The target is a sulfurtransferase from Actinomycetota, or possibly a single domain of that protein.

Target sequence: MNAEISTAELREVLAQGARLIDVREADEYAEAHISGAELMPLSTLPTSIASVGAGPVYVICKSGGRSAMACELMASEGIEATNVSGGMMSWLHEGFEAEFEQ

The starting design is an 87-residue minibinder: MSRRERRREAHRRAMRLLRTLAAFLLRQLERRGAKDVGGIRRRLRRIERRARGLSGRTIIEIAMRVMRNLDRPAVALDLLEELVANA

Modelled complex:
Amino acid sequence: MNAEISTAELREVLAQGARLIDVREADEYAEAHISGAELMPLSTLPTSIASVGAGPVYVICKSGGRSAMACELMASEGIEATNVSGGMMSWLHEGFEAEFEQ
Amino acid sequence: MSRRERRREAHRRAMRLLRTLAAFLLRQLERRGAKDVGGIRRRLRRIERRARGLSGRTIIEIAMRVMRNLDRPAVALDLLEELVANA
């Protein structure tokens, strides 16, 4: 089981310059995403994972499932990755800042 | 490294991806209260056996399609089974 943090904790580490990867699909990302999050859909992660580097990175999806799998893949490649519990659903429920498609 | 050796290594990497995905699906189904864990393990072992006969590229493509459905692990497992069987 990979390390996890809450969306409140994520907001805190992002304020400190942490790197965030969003593994949702491009249309989900376009609708609403955290400013500065790098889009890397899980569906293509096996081909894009080399671009992540060693980490540390935080990984988010809609509700935590896809990002947990992404963290497992990253760990198998030696990448330090932390899952964001509750995902974008929790982030938006808390009312935290997000960029929205116009 | 020879072309044959590169293909064997690519296939091993693809199979490692598949096994990681399979183990993840099993854990997710167990967490959600799946009643027949033994049956799920048997399905996953069968899937792995069949996948061994596919190219590494095909295995990766299947895994990537299945990963679109990980919020619904039972659906993801059904899809994995179908795609491997029909490849």
């Amino acid at each position: 089981m990979n390390a996890e943090i809450s969306t409140a904790e994520l907001r805190e580490v992002l304020a400190q310059g942490a790197r965030l990867i969003d593994v949702r699909e491009a249309d989900e990302y376009a609708e609403a995403h955290i400013s500065g999050a790098e889009l890397m859909p899980l569906s293509t992660l096996p081909t894009s994972i080399a671009s992540v580097g060693a980490g540390p990175v935080y990984v988010i999806c809609k509700s935590g499932g896809r990002s947990a799998m992404a963290c497992e893949l990253m760990a198998s490649e030696g990448i330090e990755a932390t899952n964001v519990s509750g995902g974008m659903m929790s982030w938006l429920h808390e009312g935290f800042e997000a960029e929205f498609e116009q | 490294m020879s072309r044959r050796e590169r293909r064997r290594e690519a296939h091993r990497r693809a199979m490692r991806l598949l096994r990681t995905l399979a183990a993840f699906l099993l854990r997710q189904l167990e967490r959600r209260g799946a009643k027949d864990v033994g049956g799920i393990r048997r399905r996953l072992r069968r899937i792995e056996r069949r996948a061994r006969g596919l190219s590494g590229r095909t295995i990766i493509e299947i895994a990537m399609r299945v990963m679109r459905n990980l919020d619904r692990p039972a659906v993801a497992l059904d899809l994995l089974e179908e795609l491997v069987a029909n490849a």

The site on the target combines loop residues (Glu25 and Leu42 to Thr44) with two helical stretches, one around Pro46 and the other running from Gly65 to Glu77.

Every structure and outcome here is a computed prediction that has not been tested by experiment. Each design makes one substitution in the reference, meaning the best design so far, which at first is the starting sequence.

## Design 1: Met64

Does changing binder methionine 64 to asparagine cost affinity?

Result: Yes, predicted affinity is lost.

In the binder's third helix, Met64 lies across target Ser43, Thr44, Pro46 and Thr47. The shorter, polar asparagine only grazes target Glu25 and Ser43. Its neighbours suffer too: binder Met67 leaves target Pro46, and binder Arg68 loses its salt bridge to target Glu25 and its contact with Ser43. Methionine probably helps seat this whole stretch of helix.

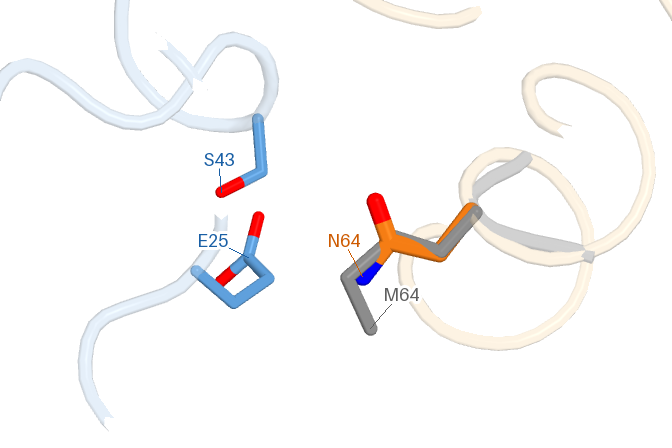
Binder methionine 64 (gray) to asparagine (orange), with target Glu25 and Ser43 in blue and the old binder overlaid on the new pose. Dashes in these pictures mark polar contacts in a single prediction; only those that persist from model to model count as bonds in the text.

## Design 2: Arg27

Which way does binding move on changing binder arginine 27 to histidine?

Result: Downward, in the prediction.

Arg27, in the first helix, forms a salt bridge with target Glu72. Histidine finds no steady partner, probably because it is shorter and mostly uncharged. Binder Thr20 picks up target Met69, while binder Phe24 loses target Ala68.

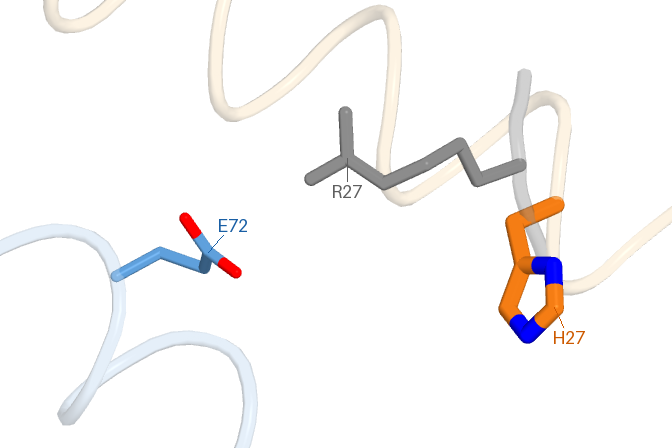
Binder arginine 27 to histidine, with target Glu72.

## Design 3: Leu21

Is changing binder leucine 21 to tryptophan harmful or helpful?

Result: Very harmful to predicted binding.

Leu21 rests against target Met69 from the first helix. With tryptophan, the binder cannot be placed reliably on the target, which suggests that the large double ring does not fit.

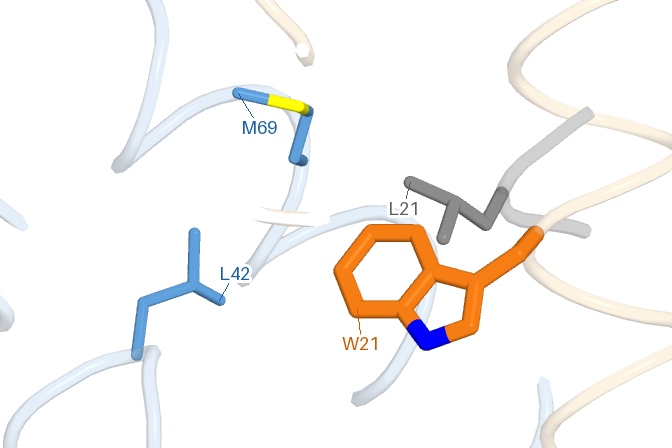
Binder leucine 21 to tryptophan, with target Leu42 and Met69.

## Design 4: Met67

Is changing binder methionine 67 to leucine favourable or unfavourable?

Result: Strongly favourable for predicted binding. This design becomes the reference, and Leu67 is carried forward.

From the third helix, both side chains press against target Leu42, Pro46 and Met69, so the contacts alone do not explain the gain. Branched, less flexible leucine may fill this hydrophobic patch more snugly, or give up less freedom of movement on binding.

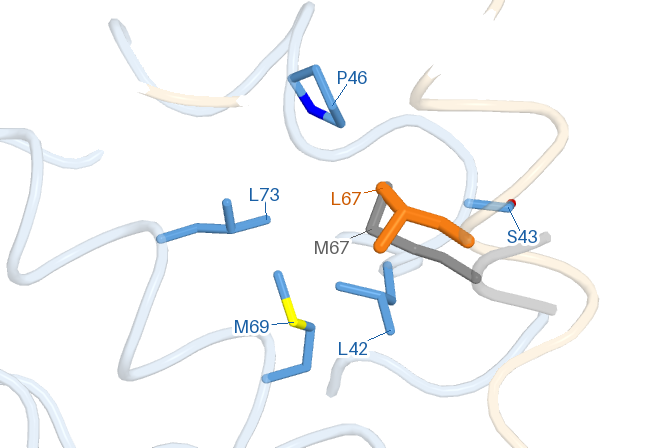
Binder methionine 67 to leucine, with target Leu42, Ser43, Pro46, Met69 and Leu73.

## Design 5: Arg13

Does changing binder arginine 13 to phenylalanine cost affinity?

Result: Yes, predicted affinity falls sharply.

In the reference, Arg13 on the first helix pairs with target Glu77. Phenylalanine cannot form that salt bridge and settles against target Leu45, Pro46 and Ile49. The binder shifts, separating its Leu17, Thr20 and Met64 from target Pro46, Leu73 and Thr44, respectively. The new hydrophobic contacts seem to come at the expense of the existing fit.

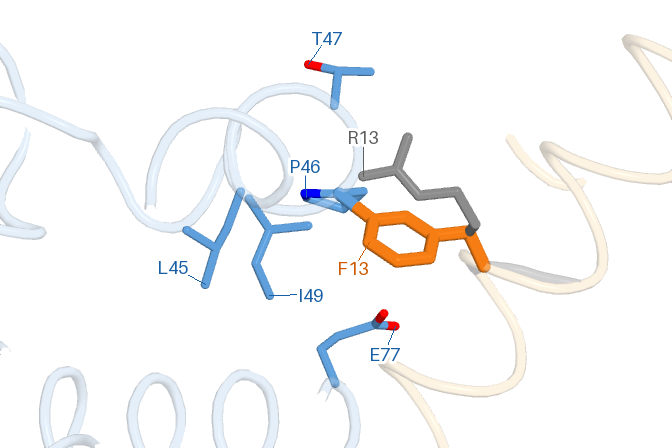
Binder arginine 13 to phenylalanine, with target Leu45, Pro46, Thr47, Ile49 and Glu77 and the old binder overlaid on the new pose.

## Design 6: Arg68

Which way does binding move on changing binder arginine 68 to asparagine?

Result: Downward, as modelled.

In the reference, Arg68 leans on target Ser43 from the third helix. Asparagine only brushes target Glu25 and Ser43. Thinner contact may contribute, as may asparagine's poor suitability for helices.

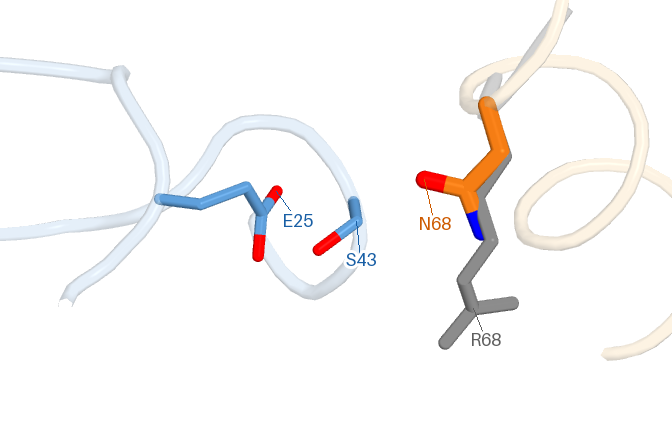
Binder arginine 68 to asparagine, with target Glu25 and Ser43.

## Design 7: Phe24

Is changing binder phenylalanine 24 to leucine harmful or helpful?

Result: Severely harmful, according to the prediction.

The Phe24 ring extends from the first helix to cover target Ala68, Met69 and Glu72. With leucine, no dependable binding arrangement emerges. Being hydrophobic is apparently not enough here, and the ring's broad, flat face probably matters.

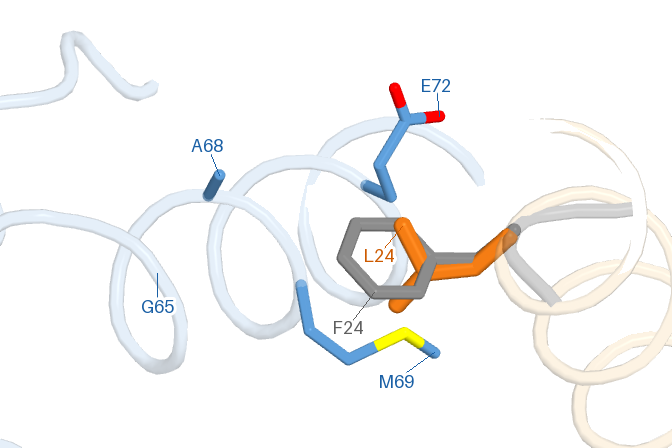
Binder phenylalanine 24 to leucine, overlaid on the reference pose, with target Gly65, Ala68, Met69 and Glu72.

## Design 8: Leu17

Is changing binder leucine 17 to lysine favourable or unfavourable?

Result: Unfavourable for computed binding.

Leu17, in the first helix, sits against target Pro46 and Leu73. Lysine keeps those contacts and even adds a salt bridge to target Glu77. The likely catch is that a flexible, charged chain suits these nonpolar partners less well than leucine, and the new ion pair does not cover the cost.

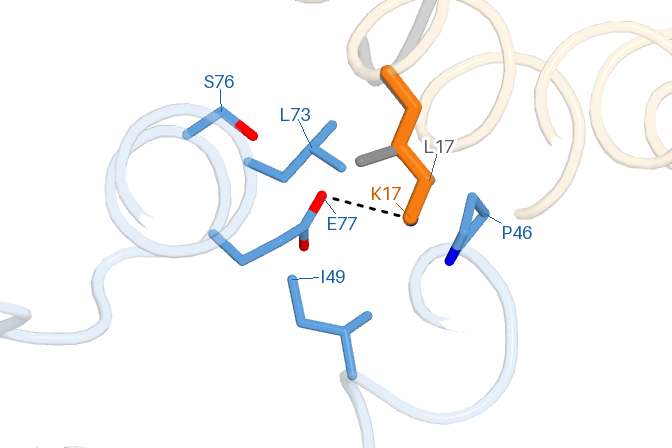
Binder leucine 17 to lysine, with target Pro46, Ile49, Leu73, Ser76 and Glu77.

## Design 9: Phe24

Does changing binder phenylalanine 24 to tyrosine cost affinity?

Result: Yes, a large loss is predicted.

Tyrosine adds only a hydroxyl, yet it gives up target Ala68 and Glu72 and keeps just Met69. There may be no room or no partner for that polar group. Together with the leucine variant, this suggests a surface closely matched to phenylalanine.

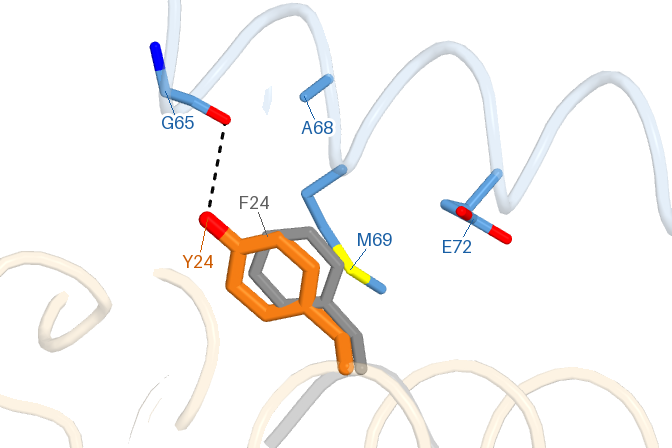
Binder phenylalanine 24 to tyrosine, with target Gly65, Ala68, Met69 and Glu72.

## Design 10: Arg27

Which way does binding move on changing binder arginine 27 to leucine?

Result: Steeply downward, in the prediction.

Leucine has no charge to offer target Glu72, and the binder's placement becomes uncertain. Since histidine also fares worse than arginine, the salt bridge looks like an important anchor.

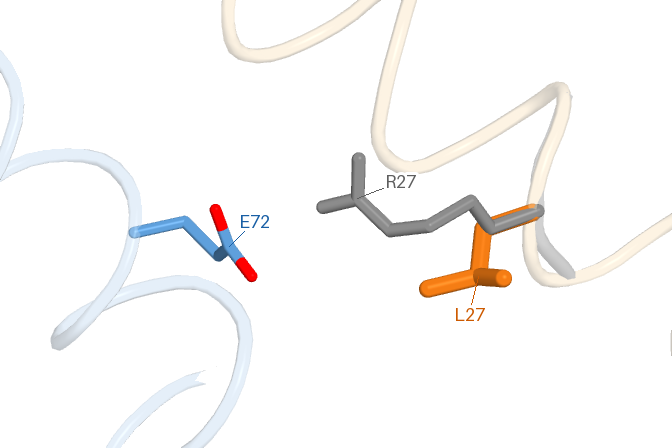
Binder arginine 27 to leucine, overlaid on the reference pose, with target Glu72.

## Design 11: Arg16

Is changing binder arginine 16 to lysine harmful or helpful?

Result: Harmful to modelled binding.

From the first helix, Arg16 lies against target Ser76, hydrogen bonds to its backbone and forms a salt bridge with target Glu77. Lysine preserves the Ser76 interactions but drops the bridge, despite having the same charge. Arginine's broad guanidinium tip is probably better able to serve both partners at once.

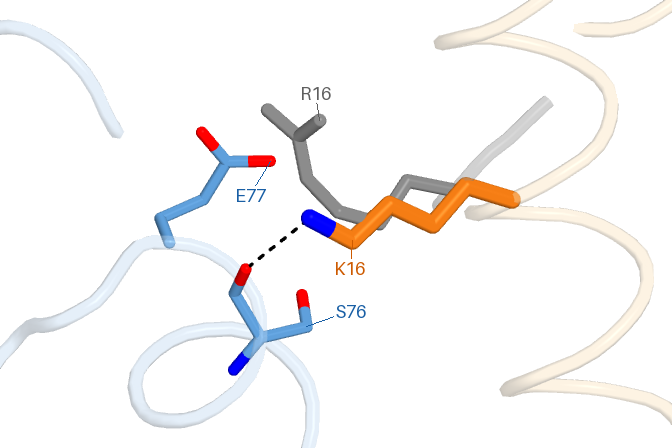
Binder arginine 16 to lysine, with target Ser76 and Glu77.

## Design 12: Arg13

Is changing binder arginine 13 to serine favourable or unfavourable?

Result: Strongly unfavourable for predicted binding.

Small, neutral serine cannot replace the salt bridge to target Glu77, and the complex has no trustworthy arrangement. This suggests that phenylalanine's trouble here goes beyond bulk: losing arginine seems costly in itself.

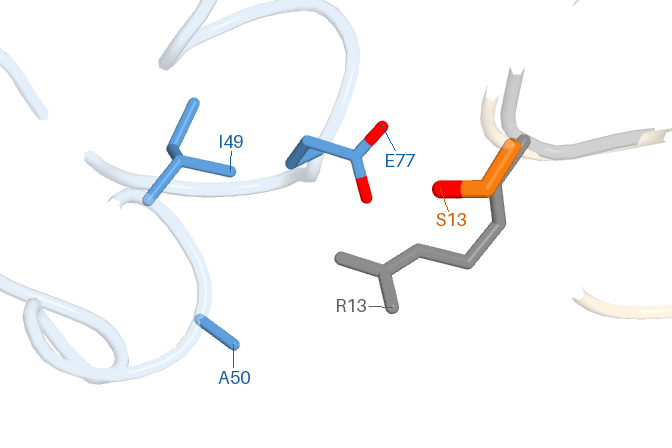
Binder arginine 13 to serine, overlaid on the reference pose, with target Ile49, Ala50 and Glu77.

## Design 13: Ile60

Does changing binder isoleucine 60 to methionine cost affinity?

Result: Yes, computed affinity drops a long way.

Ile60, in the third helix, only skims target Pro46 and Thr47. Methionine skims Pro46 alone, while binder Asp71 gains a salt bridge to target Arg66. These contacts do not account for so large a drop.

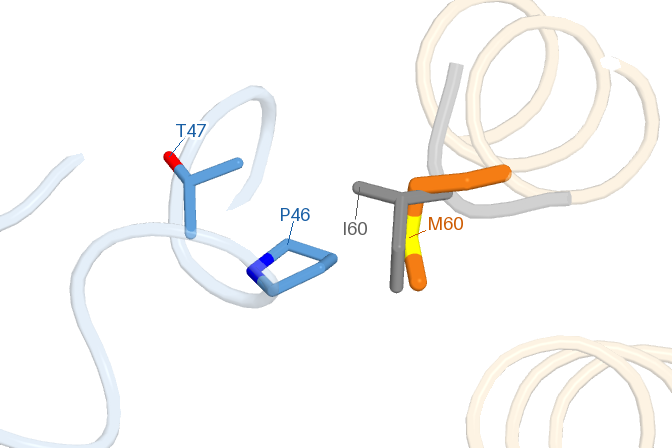
Binder isoleucine 60 to methionine, with target Pro46 and Thr47.

## Design 14: Met64

Which way does binding move on changing binder methionine 64 to arginine?

Result: Sharply downward, as modelled.

The reference's Met64 covers target Thr44, Pro46 and Thr47, whereas arginine rests only on Ser43. The binder shifts: its Leu67 leaves target Pro46 and its Arg68 leaves target Ser43, though its Thr20 gains target Met69. As with asparagine, a polar replacement appears to unsettle the neighbouring contacts.

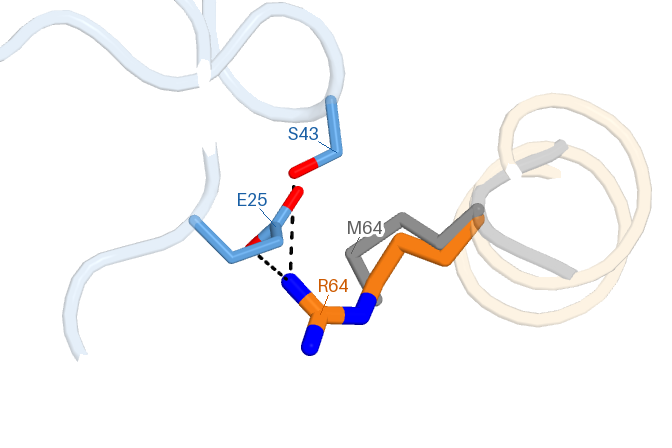
Binder methionine 64 to arginine, with target Glu25 and Ser43 and the old binder overlaid on the new pose.

## Design 15: Leu70

Is changing binder leucine 70 to isoleucine harmful or helpful?

Result: Helpful to predicted binding. This design becomes the reference, carrying Ile70 forward alongside Leu67.

In the loop after the third helix, Leu70 contacts only target Met69. Isoleucine, which branches closer to the backbone, also reaches target Leu42 and Arg66. Binder Asp71 gains a salt bridge with that arginine, while binder Leu21 loses target Met69. The loop's broader grip plausibly outweighs the loss.

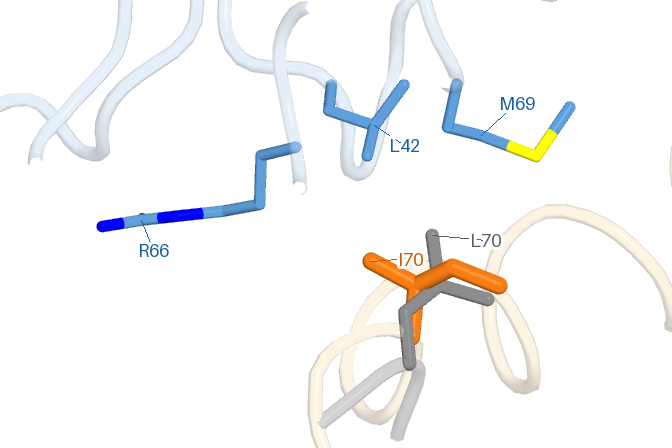
Binder leucine 70 to isoleucine, with target Leu42, Arg66 and Met69.

## Design 16: Arg13

In the updated reference, is changing binder arginine 13 to phenylalanine favourable or unfavourable?

Result: Strongly unfavourable again, in the prediction.

The ring trades the salt bridge with target Glu77 for contact with Leu45 and Pro46, and the binder moves. Binder Thr20 and Leu21 gain target Met69, and binder Met64 gains target Leu42. However, binder Arg16 loses its hold on target Ser76, and binder Leu17 leaves target Pro46. Extra packing again seems a poor exchange for the original arrangement.

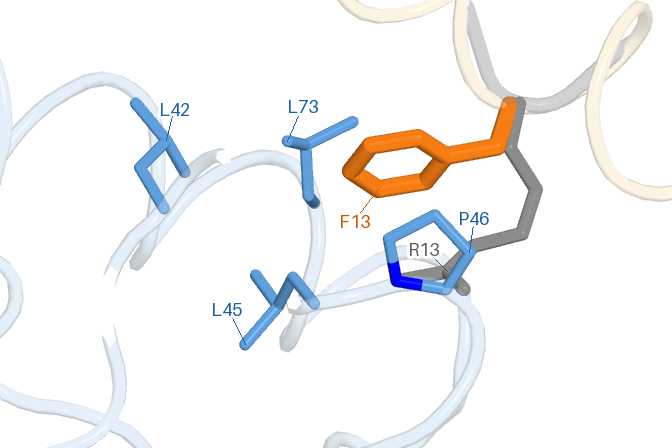
Binder arginine 13 to phenylalanine, with target Leu42, Leu45, Pro46 and Leu73 and the old binder overlaid on the new pose.

## Design 17: Asn69

Does changing binder asparagine 69 to valine cost affinity?

Result: No, predicted affinity is about the same. The reference stays as it is.

Neither side chain at this third-helix position makes steady contact with the target, which probably explains the tolerance.

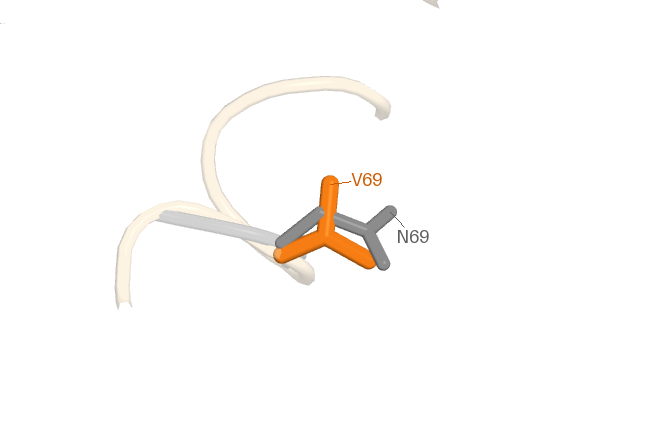
Binder asparagine 69 to valine, with no target residue near enough to show.

## Design 18: Arg68

Which way does binding move on changing binder arginine 68 to isoleucine?

Result: Nowhere; predicted binding stays roughly flat, and the reference keeps Arg68.

Arginine's packing against target Ser43 dwindles to a light touch with isoleucine. Neither the charge nor that contact therefore seems essential, and the earlier loss with asparagine may owe more to its own polarity or backbone preferences.

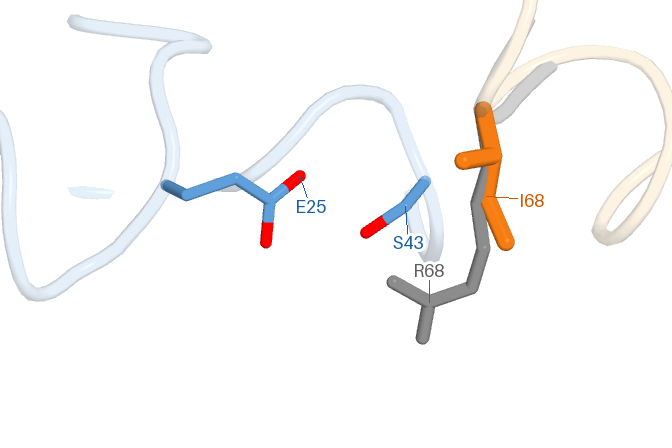
Binder arginine 68 to isoleucine, with target Glu25 and Ser43.

## Design 19: Arg32

Is changing binder arginine 32 to glutamate harmful or helpful?

Result: Neither, as far as the prediction shows. The substitution is not kept.

Neither residue engages the target steadily from this first-helix position, so even reversing the charge appears to matter little.

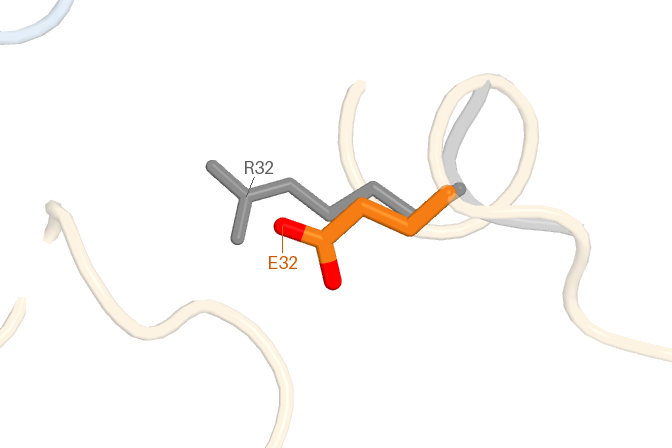
Binder arginine 32 to glutamate, with no target residue near enough to show.

## What this target wants

The best design overall is Design 15, which combines methionine 67 to leucine with leucine 70 to isoleucine. Its interface is modelled with confidence, and its predicted binding is far better than that of the starting design.

Final sequence: MSRRERRREAHRRAMRLLRTLAAFLLRQLERRGAKDVGGIRRRLRRIERRARGLSGRTIIEIAMRVLRNIDRPAVALDLLEELVANA

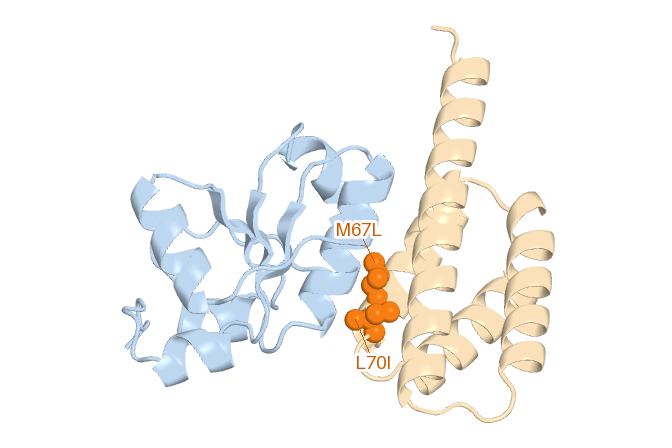
The final complex, with the target in pale blue, the binder in pale orange and the substituted binder side chains, Leu67 and Ile70, as orange spheres.

The predictions favour a closely fitted hydrophobic centre over target Leu42, Pro46, Met69 and Leu73. On the binder, that means leucine at 17 and 67, phenylalanine at 24, methionine at 64 and isoleucine at 70, with Leu21 and Ile60 retained nearby. Shape seems to matter as much as hydrophobicity, since even conservative swaps move predicted binding in both directions.

Around that centre, they favour binder arginines facing the target's glutamates: Arg13 and Arg16 for Glu77, and Arg27 for Glu72. Binder Asp71 also pairs with target Arg66, though no design isolates its contribution. Binder positions 32 and 69 tolerate the substitutions tried, and 68 accepts isoleucine better than asparagine.

In the binder, the predictions argue against polar or charged side chains at 17 and 64, a bulky ring at 21, leucine or tyrosine at 24, methionine at 60, and giving up an anchoring arginine, even in return for new hydrophobic contacts.